# Shaping a nanobody to the surface of a fungal glutaredoxin

A binder for this site on an Ascomycota glutaredoxin has to handle a mixed surface. Helices expose a phenylalanine, a methionine and several aliphatic side chains among glutamines and charged groups, with loops alongside. Covering the greasy parts also risks stripping water from their polar neighbors, which then need other partners.

The structures and binding outcomes here all come from computation, and none has been measured.

Target sequence: MTMLPICLLSTEVKAAIDKAVASAPVVLFMKGTPETPQCGFSRASIQILGLQGVDPKKFTAFNVLEDPELRQGIKEYSDWPTIPQLYVEKEFIGGCDILMSMHQNGELAKLLAEKGVLVTGEPETEK

Starting nanobody: EVQLVESGGGLVQAGGSLRLSCVASGITIDFDFAAWYRQPPGNERDWVATIADDDIGYADSVKGRFTVSRDNAKNTLYLQMNSLEPEDTATYYCWDVLNNIWGQGTLVTVSS

Computed backbone of the complex, before any changes:
Amino acid sequence: MTMLPICLLSTEVKAAIDKAVASAPVVLFMKGTPETPQCGFSRASIQILGLQGVDPKKFTAFNVLEDPELRQGIKEYSDWPTIPQLYVEKEFIGGCDILMSMHQNGELAKLLAEKGVLVTGEPETEK
Amino acid sequence: EVQLVESGGGLVQAGGSLRLSCVASGITIDFDFAAWYRQPPGNERDWVATIADDDIGYADSVKGRFTVSRDNAKNTLYLQMNSLEPEDTATYYCWDVLNNIWGQGTLVTVSS
């Protein structure tokens, strides 16, 4: 049996990623920016979040193409090998494939509503 | 009203090839984020492939044999299926992910 060493994330990089995922209630690590996505799955993830009505004031994106340490580090941080990666209230939710599945079955809308991160024009009222 | 219509299915011998088409009608829809699914007889609908802009993902069972493409001028999404196996027998559906629109399906039967 061969034991493979696991590459451990440095304390400094982990702390930086901790800060990034805490910077907003909804955080997306993506290739490119929301205005100029650089891959199809990153664009698709932005489109899904937009359809759900995520409040722009509660959303931040990080472009991993500008930061090689972030690009590698976020994969080790989440133990997920691909970009994009979605975090909601500091918890890793998934990549584009998970977002697709959750969009199709209504679970993404339920999660985002429960976390209070959707754009609202309505105060809490009971009728 | 927007509809997706699959075509190109039929009976084919193992080892053969088919090209499925999915045509959007009504308003023009680009297939920027779309998927192919299949439902084998008596089974649940299984993912086959996804296209997102220029990126394409495939299920392991079809990698190397199936290819997704699109032709925006014809408002059509394609699934090229090569080296077909009896296990590929299913009704094939296209899905426009963002609009949540499914086609009615086209049956592919692969005989040994």

Residues are numbered sequentially along each chain, without an antibody numbering scheme. At the start, the nanobody's CDR2 loop sits around the target's Gly40, Phe41 and Arg43, while CDR1 and CDR3 cover the stretch from Ala44 to Leu51, along with Met100 and Gln104. Each step makes substitutions in the current lead, the best nanobody so far, and is compared with it.

Step 1. F33I+V97L changes Phe33 in CDR1, which rests against the target's Ala44, Ile48 and Met100, and Val97 in CDR3, which touches that same methionine. The pair outperforms the starting design in silico and becomes the current lead. Ile33 meets the target's Arg43 and Ala44, while Leu97 reaches Ala44, Gln47 and Ile48. Leucine's extra length may suit this largely nonpolar helix face, although the two effects cannot be separated.

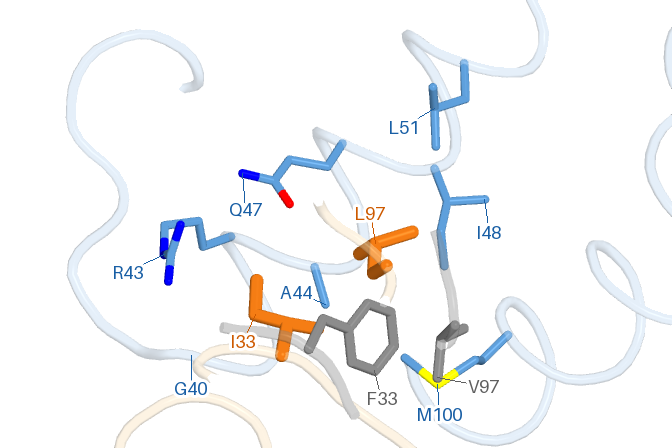
F33I+V97L near the target's Arg43, Ala44, Gln47, Ile48 and Met100, with old side chains gray, new ones orange and target residues blue. In every panel, a dashed line is a polar contact in that particular model; the text follows the consensus of the predictions, so the two can differ.

Step 2. L97T replaces the leucine lying against the target's Ala44, Gln47 and Ile48. The modelled interaction gets much weaker, and Leu97 stays. No reliable binding arrangement emerges. Threonine is shorter and brings a hydroxyl, so it probably covers the patch poorly while paying to shed water.

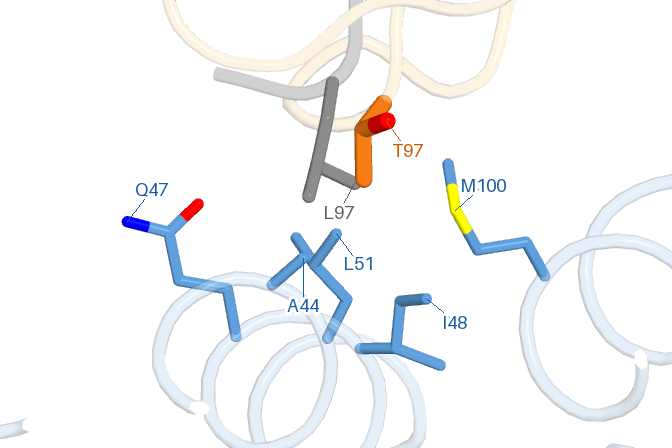
L97T beside the target's Ala44, Gln47 and Ile48.

Step 3. I56R+L97I swaps that leucine for its isomer and changes Ile56 in CDR2, which only grazes the target's Phe41. This is a poorer predicted binder and is set aside. Arg56 remains peripheral, while Ile97 trades the leucine's contacts for the target's Met100, much like the original valine. Branching close to the backbone may limit its reach, but the arginine could also contribute.

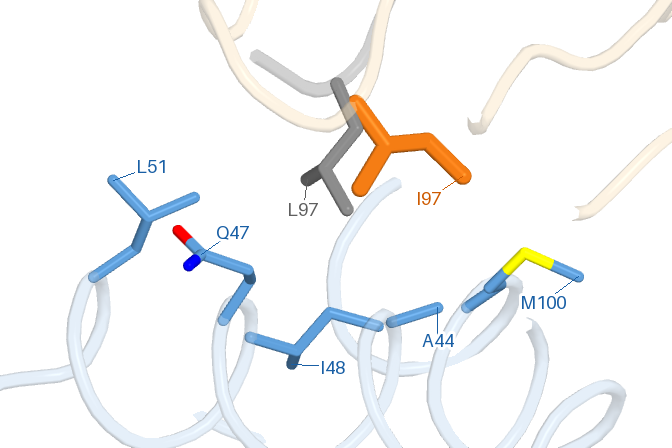
L97I with the target's Ala44, Gln47, Ile48 and Met100.

Step 4. I33Y puts an aromatic ring where isoleucine meets the target's Arg43 and Ala44. The variant underperforms badly in silico, so Ile33 remains. Its placement on the target is uncertain. Since the starting design accommodates phenylalanine here, tyrosine's hydroxyl is a likelier problem than the ring itself.

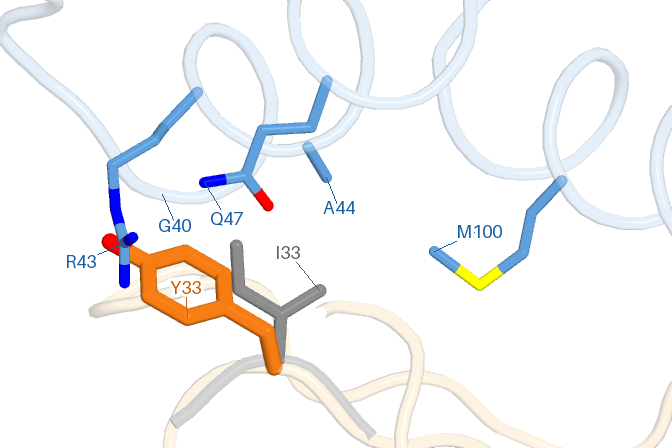
I33Y, laid onto the earlier design's pose, near the target's Arg43 and Ala44.

Step 5. D53F+L97Y changes Leu97 together with Asp53, a CDR2 residue that touches the target's Gly40 and forms a salt bridge with Arg43. Predicted binding falls sharply, and neither substitution is kept. The model finds no convincing fit. Phenylalanine cannot supply the lost charge, and tyrosine may crowd the leucine's site; either could be responsible.

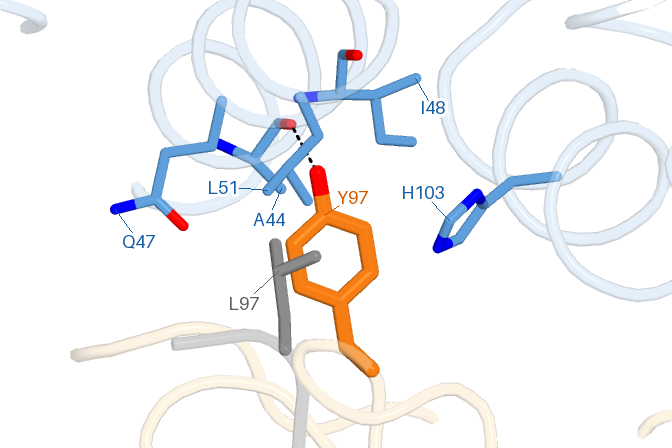
L97Y near the target's Ala44, Gln47, Ile48 and Leu51.

Step 6. D53Y+L97R alters the same two residues, the partner of the target's Arg43 and the leucine over Ala44, Gln47 and Ile48. The result is a far poorer predicted binder, leaving the current lead in place. Again the complex is unresolved. The pair removes a salt bridge and puts a charge by nonpolar groups, both plausible costs.

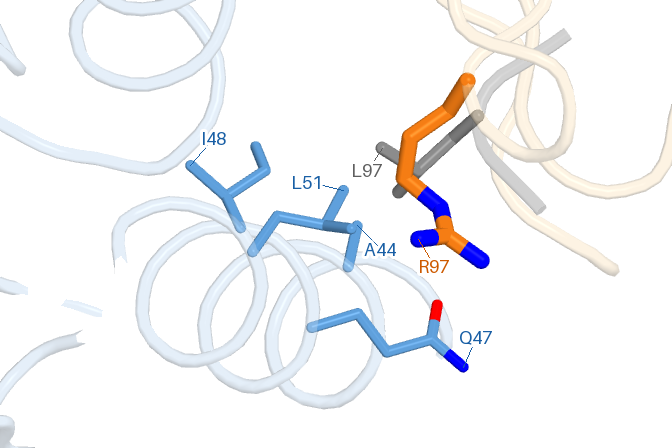
L97R facing the target's Ala44, Gln47 and Ile48.

Step 7. G57R adds a long, positive side chain in CDR2, where glycine hardly reaches the target's Phe41. The modelled interaction gets stronger, making this the current lead. Arg57 lies against the target's Phe41 and Thr82 and hydrogen-bonds to the backbone of Ile83. Elsewhere, the nanobody's Thr50 gains contact with Phe41, and its framework Tyr37 hydrogen-bonds to the target's Gln104. Arginine likely suits this spot because its stalk can cover a ring while its tip donates hydrogen bonds.

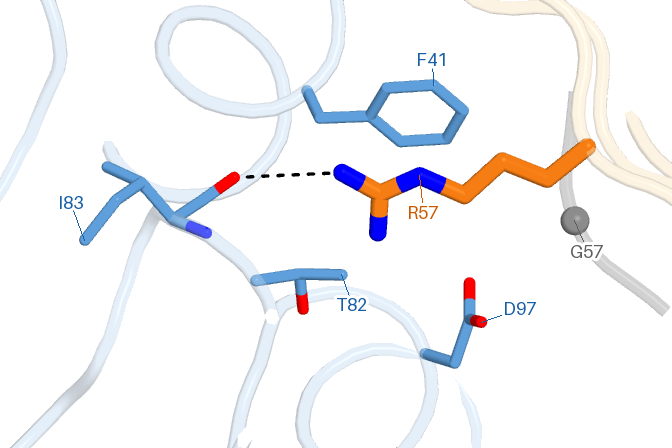
G57R among the target's Phe41, Thr82, Ile83 and Asp97.

Step 8. D53K+R57M replaces the aspartate paired with the target's Arg43 and the arginine spanning Phe41, Thr82 and Ile83. In silico, it underperforms by a wide margin and is dropped. No dependable pose is found. Lysine may repel Arg43, and methionine cannot donate arginine's hydrogen bond, but their shares of the loss are unknown.

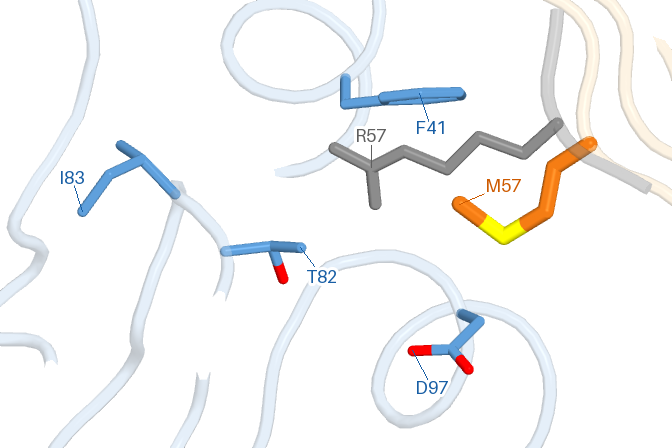
R57M near the target's Phe41, Thr82 and Ile83.

Step 9. L98R+N100F changes two CDR3 residues at the rim: Leu98 brushes the target's Gln47 and Leu51, and Asn100 brushes His103 and Gln104. The modelled interaction becomes far weaker, so both originals stay. Arg98 finds no lasting partner, while Phe100 settles against His103 and Gln104. The nanobody's Asp32 also gains a salt bridge to the target's Arg43. These added contacts do not explain the decline.

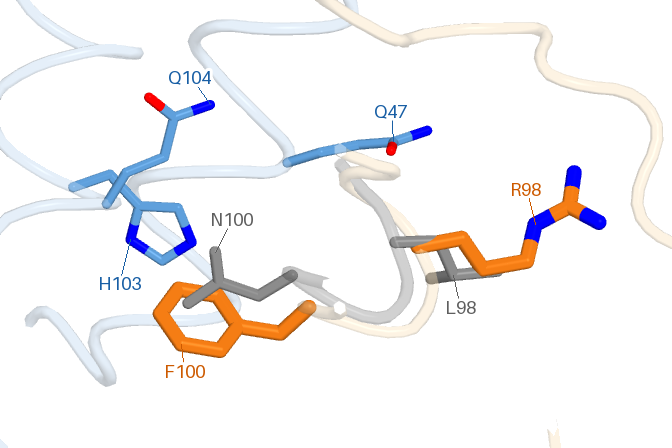
L98R+N100F with the target's Gln47, His103 and Gln104.

Step 10. D55N neutralizes a CDR2 aspartate that hydrogen-bonds to the target's Gly40 backbone and touches Phe41. Predicted binding is much weaker, and Asp55 is retained. Asn55 keeps both contacts, which points to charge as the likely difference. The target's Gly40 begins a helix, where exposed backbone NH groups generally favor a carboxylate over a neutral amide.

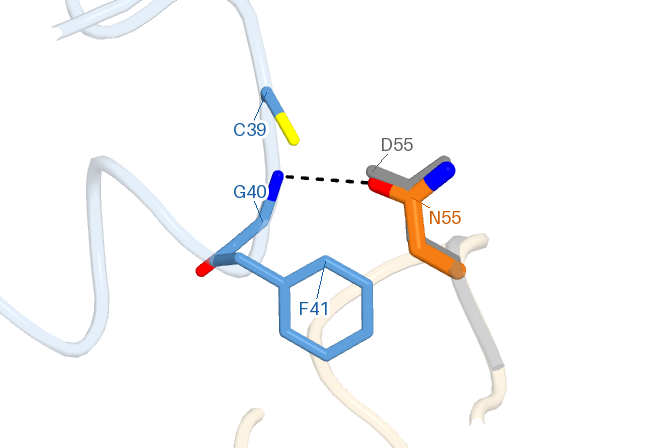
D55N beside the target's Cys39, Gly40 and Phe41.

Step 11. R57K keeps the positive charge on the residue that touches the target's Phe41 and Thr82 and bonds to Ile83. Lysine underperforms in silico, so arginine stays. Lys57 retains Phe41 and forms a salt bridge with the target's Asp97, but loses Thr82 and the backbone hydrogen bond. Arginine's broad, flat tip apparently offers something that charge alone does not.

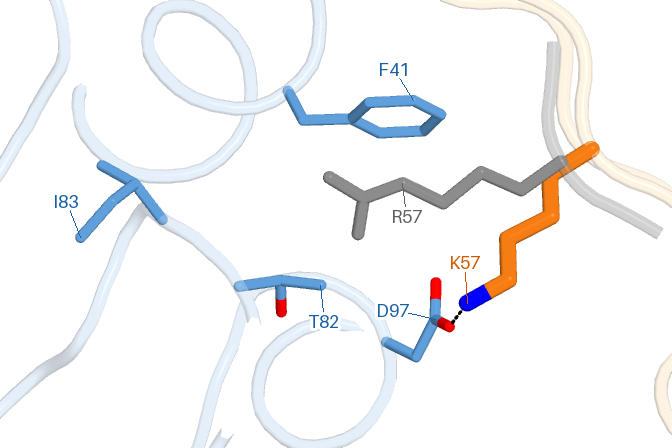
R57K with the target's Phe41, Thr82, Ile83 and Asp97.

Step 12. L98I reshapes the CDR3 leucine that skims the target's Gln47 and Leu51. It gives a poorer predicted binder and is not carried forward. Ile98 only brushes Gln47, and the neighboring Leu97 loses its own contact with that glutamine. The changed branching may shift the loop a little.

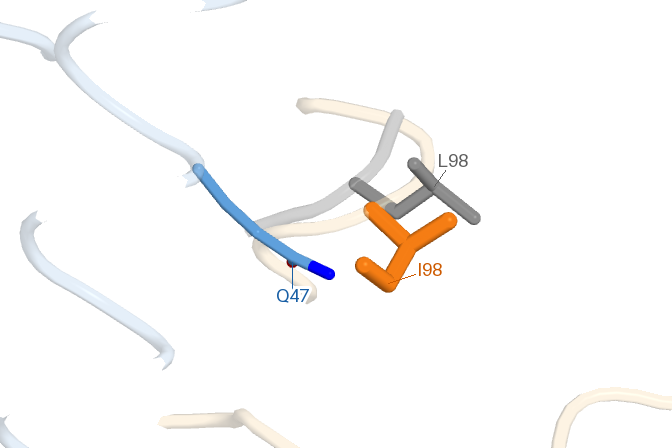
L98I next to the target's Gln47.

Step 13. A52Q+R57I enlarges Ala52, tucked against the target's Gly40 and Phe41, and replaces the arginine that reaches Thr82 and Ile83. The modelled interaction weakens greatly, and the current lead stands. The variant has no well-defined position on the target. Losing arginine's reach and hydrogen bonding could account for this, though a polar glutamine might also fit badly.

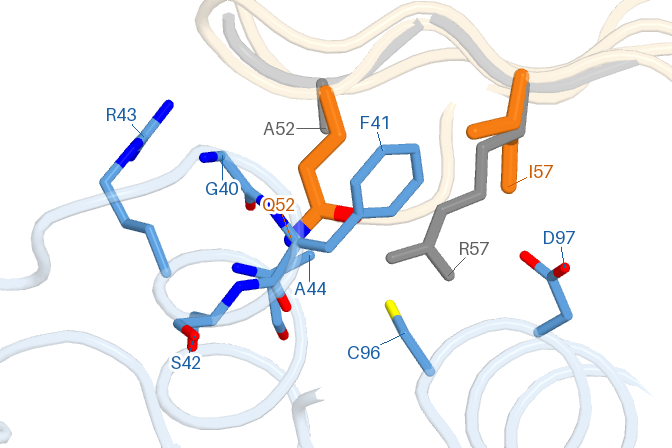
A52Q+R57I, laid onto the earlier design's pose, around the target's Gly40, Phe41 and Asp97.

Step 14. I33F+I56K restores phenylalanine where Ile33 meets the target's Arg43 and Ala44, and puts lysine where Ile56 grazes Phe41. This combination is a better predicted binder and becomes the current lead. Phe33 keeps isoleucine's contacts and adds the target's Gln47, while Lys56 stays at the margin. The nanobody's Asp32 gains a salt bridge with Arg43, and its Leu97 gives up the target's Ala44 and Gln47 for Met100. The ring may fill this area more fully, though neither substitution is tested alone.

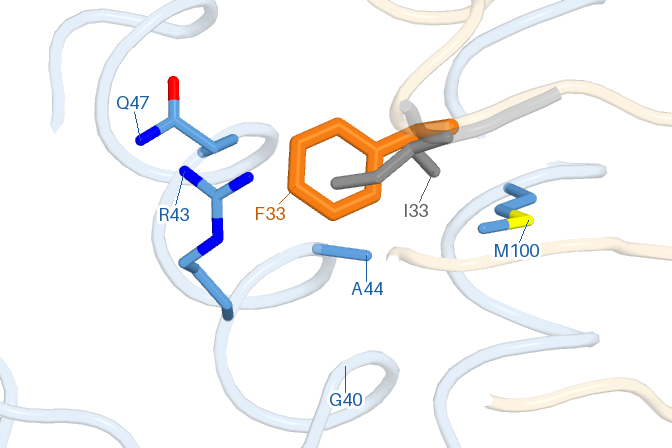
I33F against the target's Arg43, Ala44 and Gln47.

Step 15. T50S+N100Y trims Thr50 in CDR2, which touches the target's Phe41 and Met100, and enlarges the nanobody's Asn100, loosely placed by the target's His103 and Gln104. The pair heavily underperforms in silico and is discarded. Tyr100 lies against His103 and Gln104 and hydrogen-bonds to their backbone. However, Ser50 loses the methionine, and the nanobody's Tyr37 loses its hydrogen bond to Gln104. Those losses may outweigh the gains at the rim.

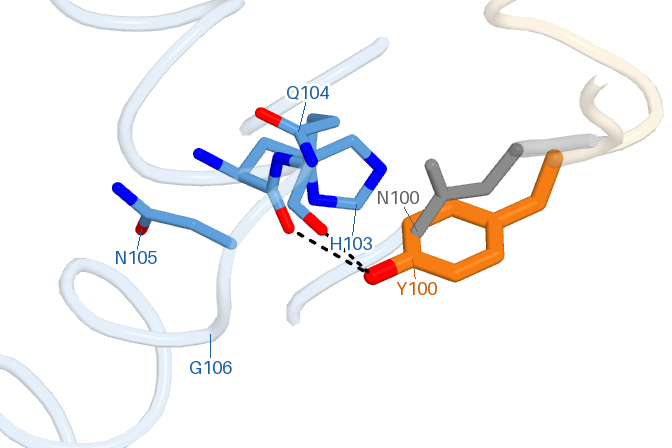
N100Y beside the target's His103 and Gln104.

Step 16. A52V+R57I changes the alanine against the target's Gly40 and Phe41, along with Arg57, which in the current lead adds a salt bridge with the target's Asp97 to its earlier contacts. Predicted binding drops steeply, and neither is kept. The model cannot place the nanobody with confidence. R57I is shared with step 13, making it the natural suspect, although valine could contribute.

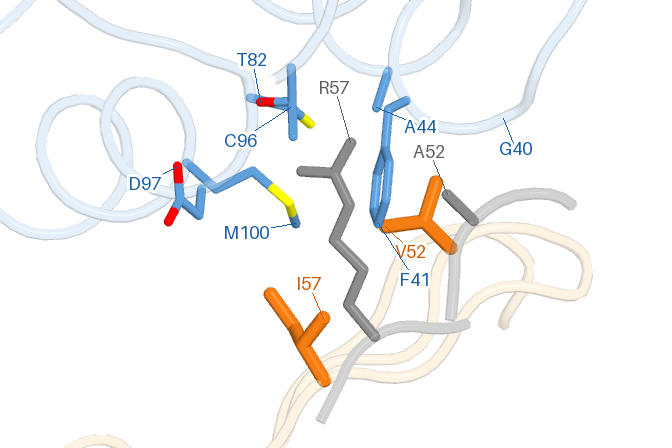
A52V+R57I near the target's Gly40, Phe41, Thr82 and Asp97.

Step 17. A52L+L98I again enlarges the alanine by the target's Gly40 and Phe41, and changes Leu98, now resting against Gln47. The modelled interaction is about unchanged, so the current lead is retained. Leu52 keeps alanine's contacts and extends to the target's Ala44 and Met100, while Ile98 holds on to Gln47. Position 52 evidently has room for a larger side chain. Leucine there might offset a cost from L98I, but the pair cannot establish that.

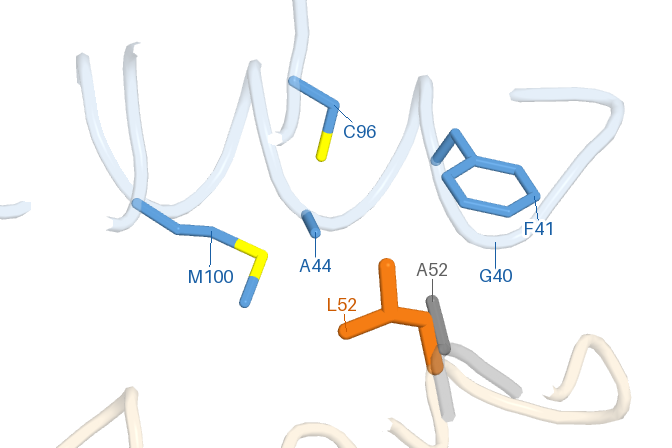
A52L among the target's Gly40, Phe41, Ala44 and Met100.

The best design overall comes from step 14. It differs from the start by I56K+G57R+V97L, with Phe33 restored, and is a far better predicted binder with a confidently modelled interface.

Final nanobody: EVQLVESGGGLVQAGGSLRLSCVASGITIDFDFAAWYRQPPGNERDWVATIADDDKRYADSVKGRFTVSRDNAKNTLYLQMNSLEPEDTATYYCWDLLNNIWGQGTLVTVSS

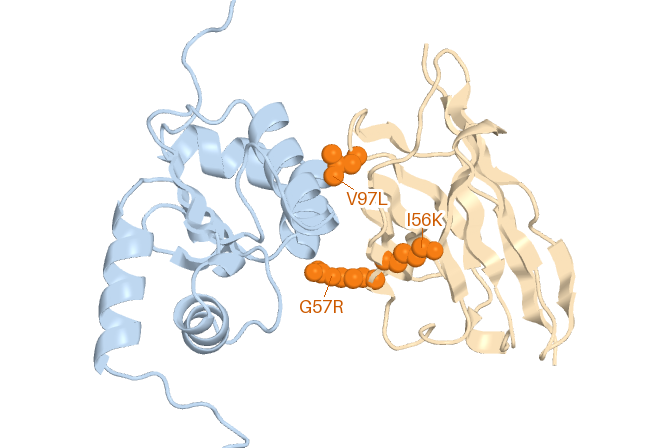
The final complex, with the target pale blue, the nanobody pale orange and side chains that differ from the start as orange spheres.

For this target, the predictions favor a nonpolar center bordered by well-placed charges. The nanobody's Phe33, Trp95 and Leu97 cover the target's helices around Ala44, Ile48 and Met100. Position 33 takes phenylalanine or isoleucine, and position 97 fares best with leucine. Thr50 and Ala52 lie against the target's Phe41, Leu98 meets Gln47, and the framework's Tyr37 and Trp102 engage Gln104.

The clearest predicted preferences among the charges are aspartate at 55, by the target's Gly40 backbone, and arginine at 57, reaching its Phe41, Thr82, Ile83 and Asp97. The nanobody's Asp32 and Asp53 pair with the target's Arg43. Keeping Asp53 looks prudent, though it is only ever replaced alongside another residue.

The models argue against tyrosine at 33, threonine at 97, neutralizing Asp55, and even conservative swaps such as R57K or L98I alone. Aromatic residues at the nanobody's position 100 add contacts, but both paired variants carrying them are much poorer predicted binders, so extra contact at the rim is no guarantee of improvement.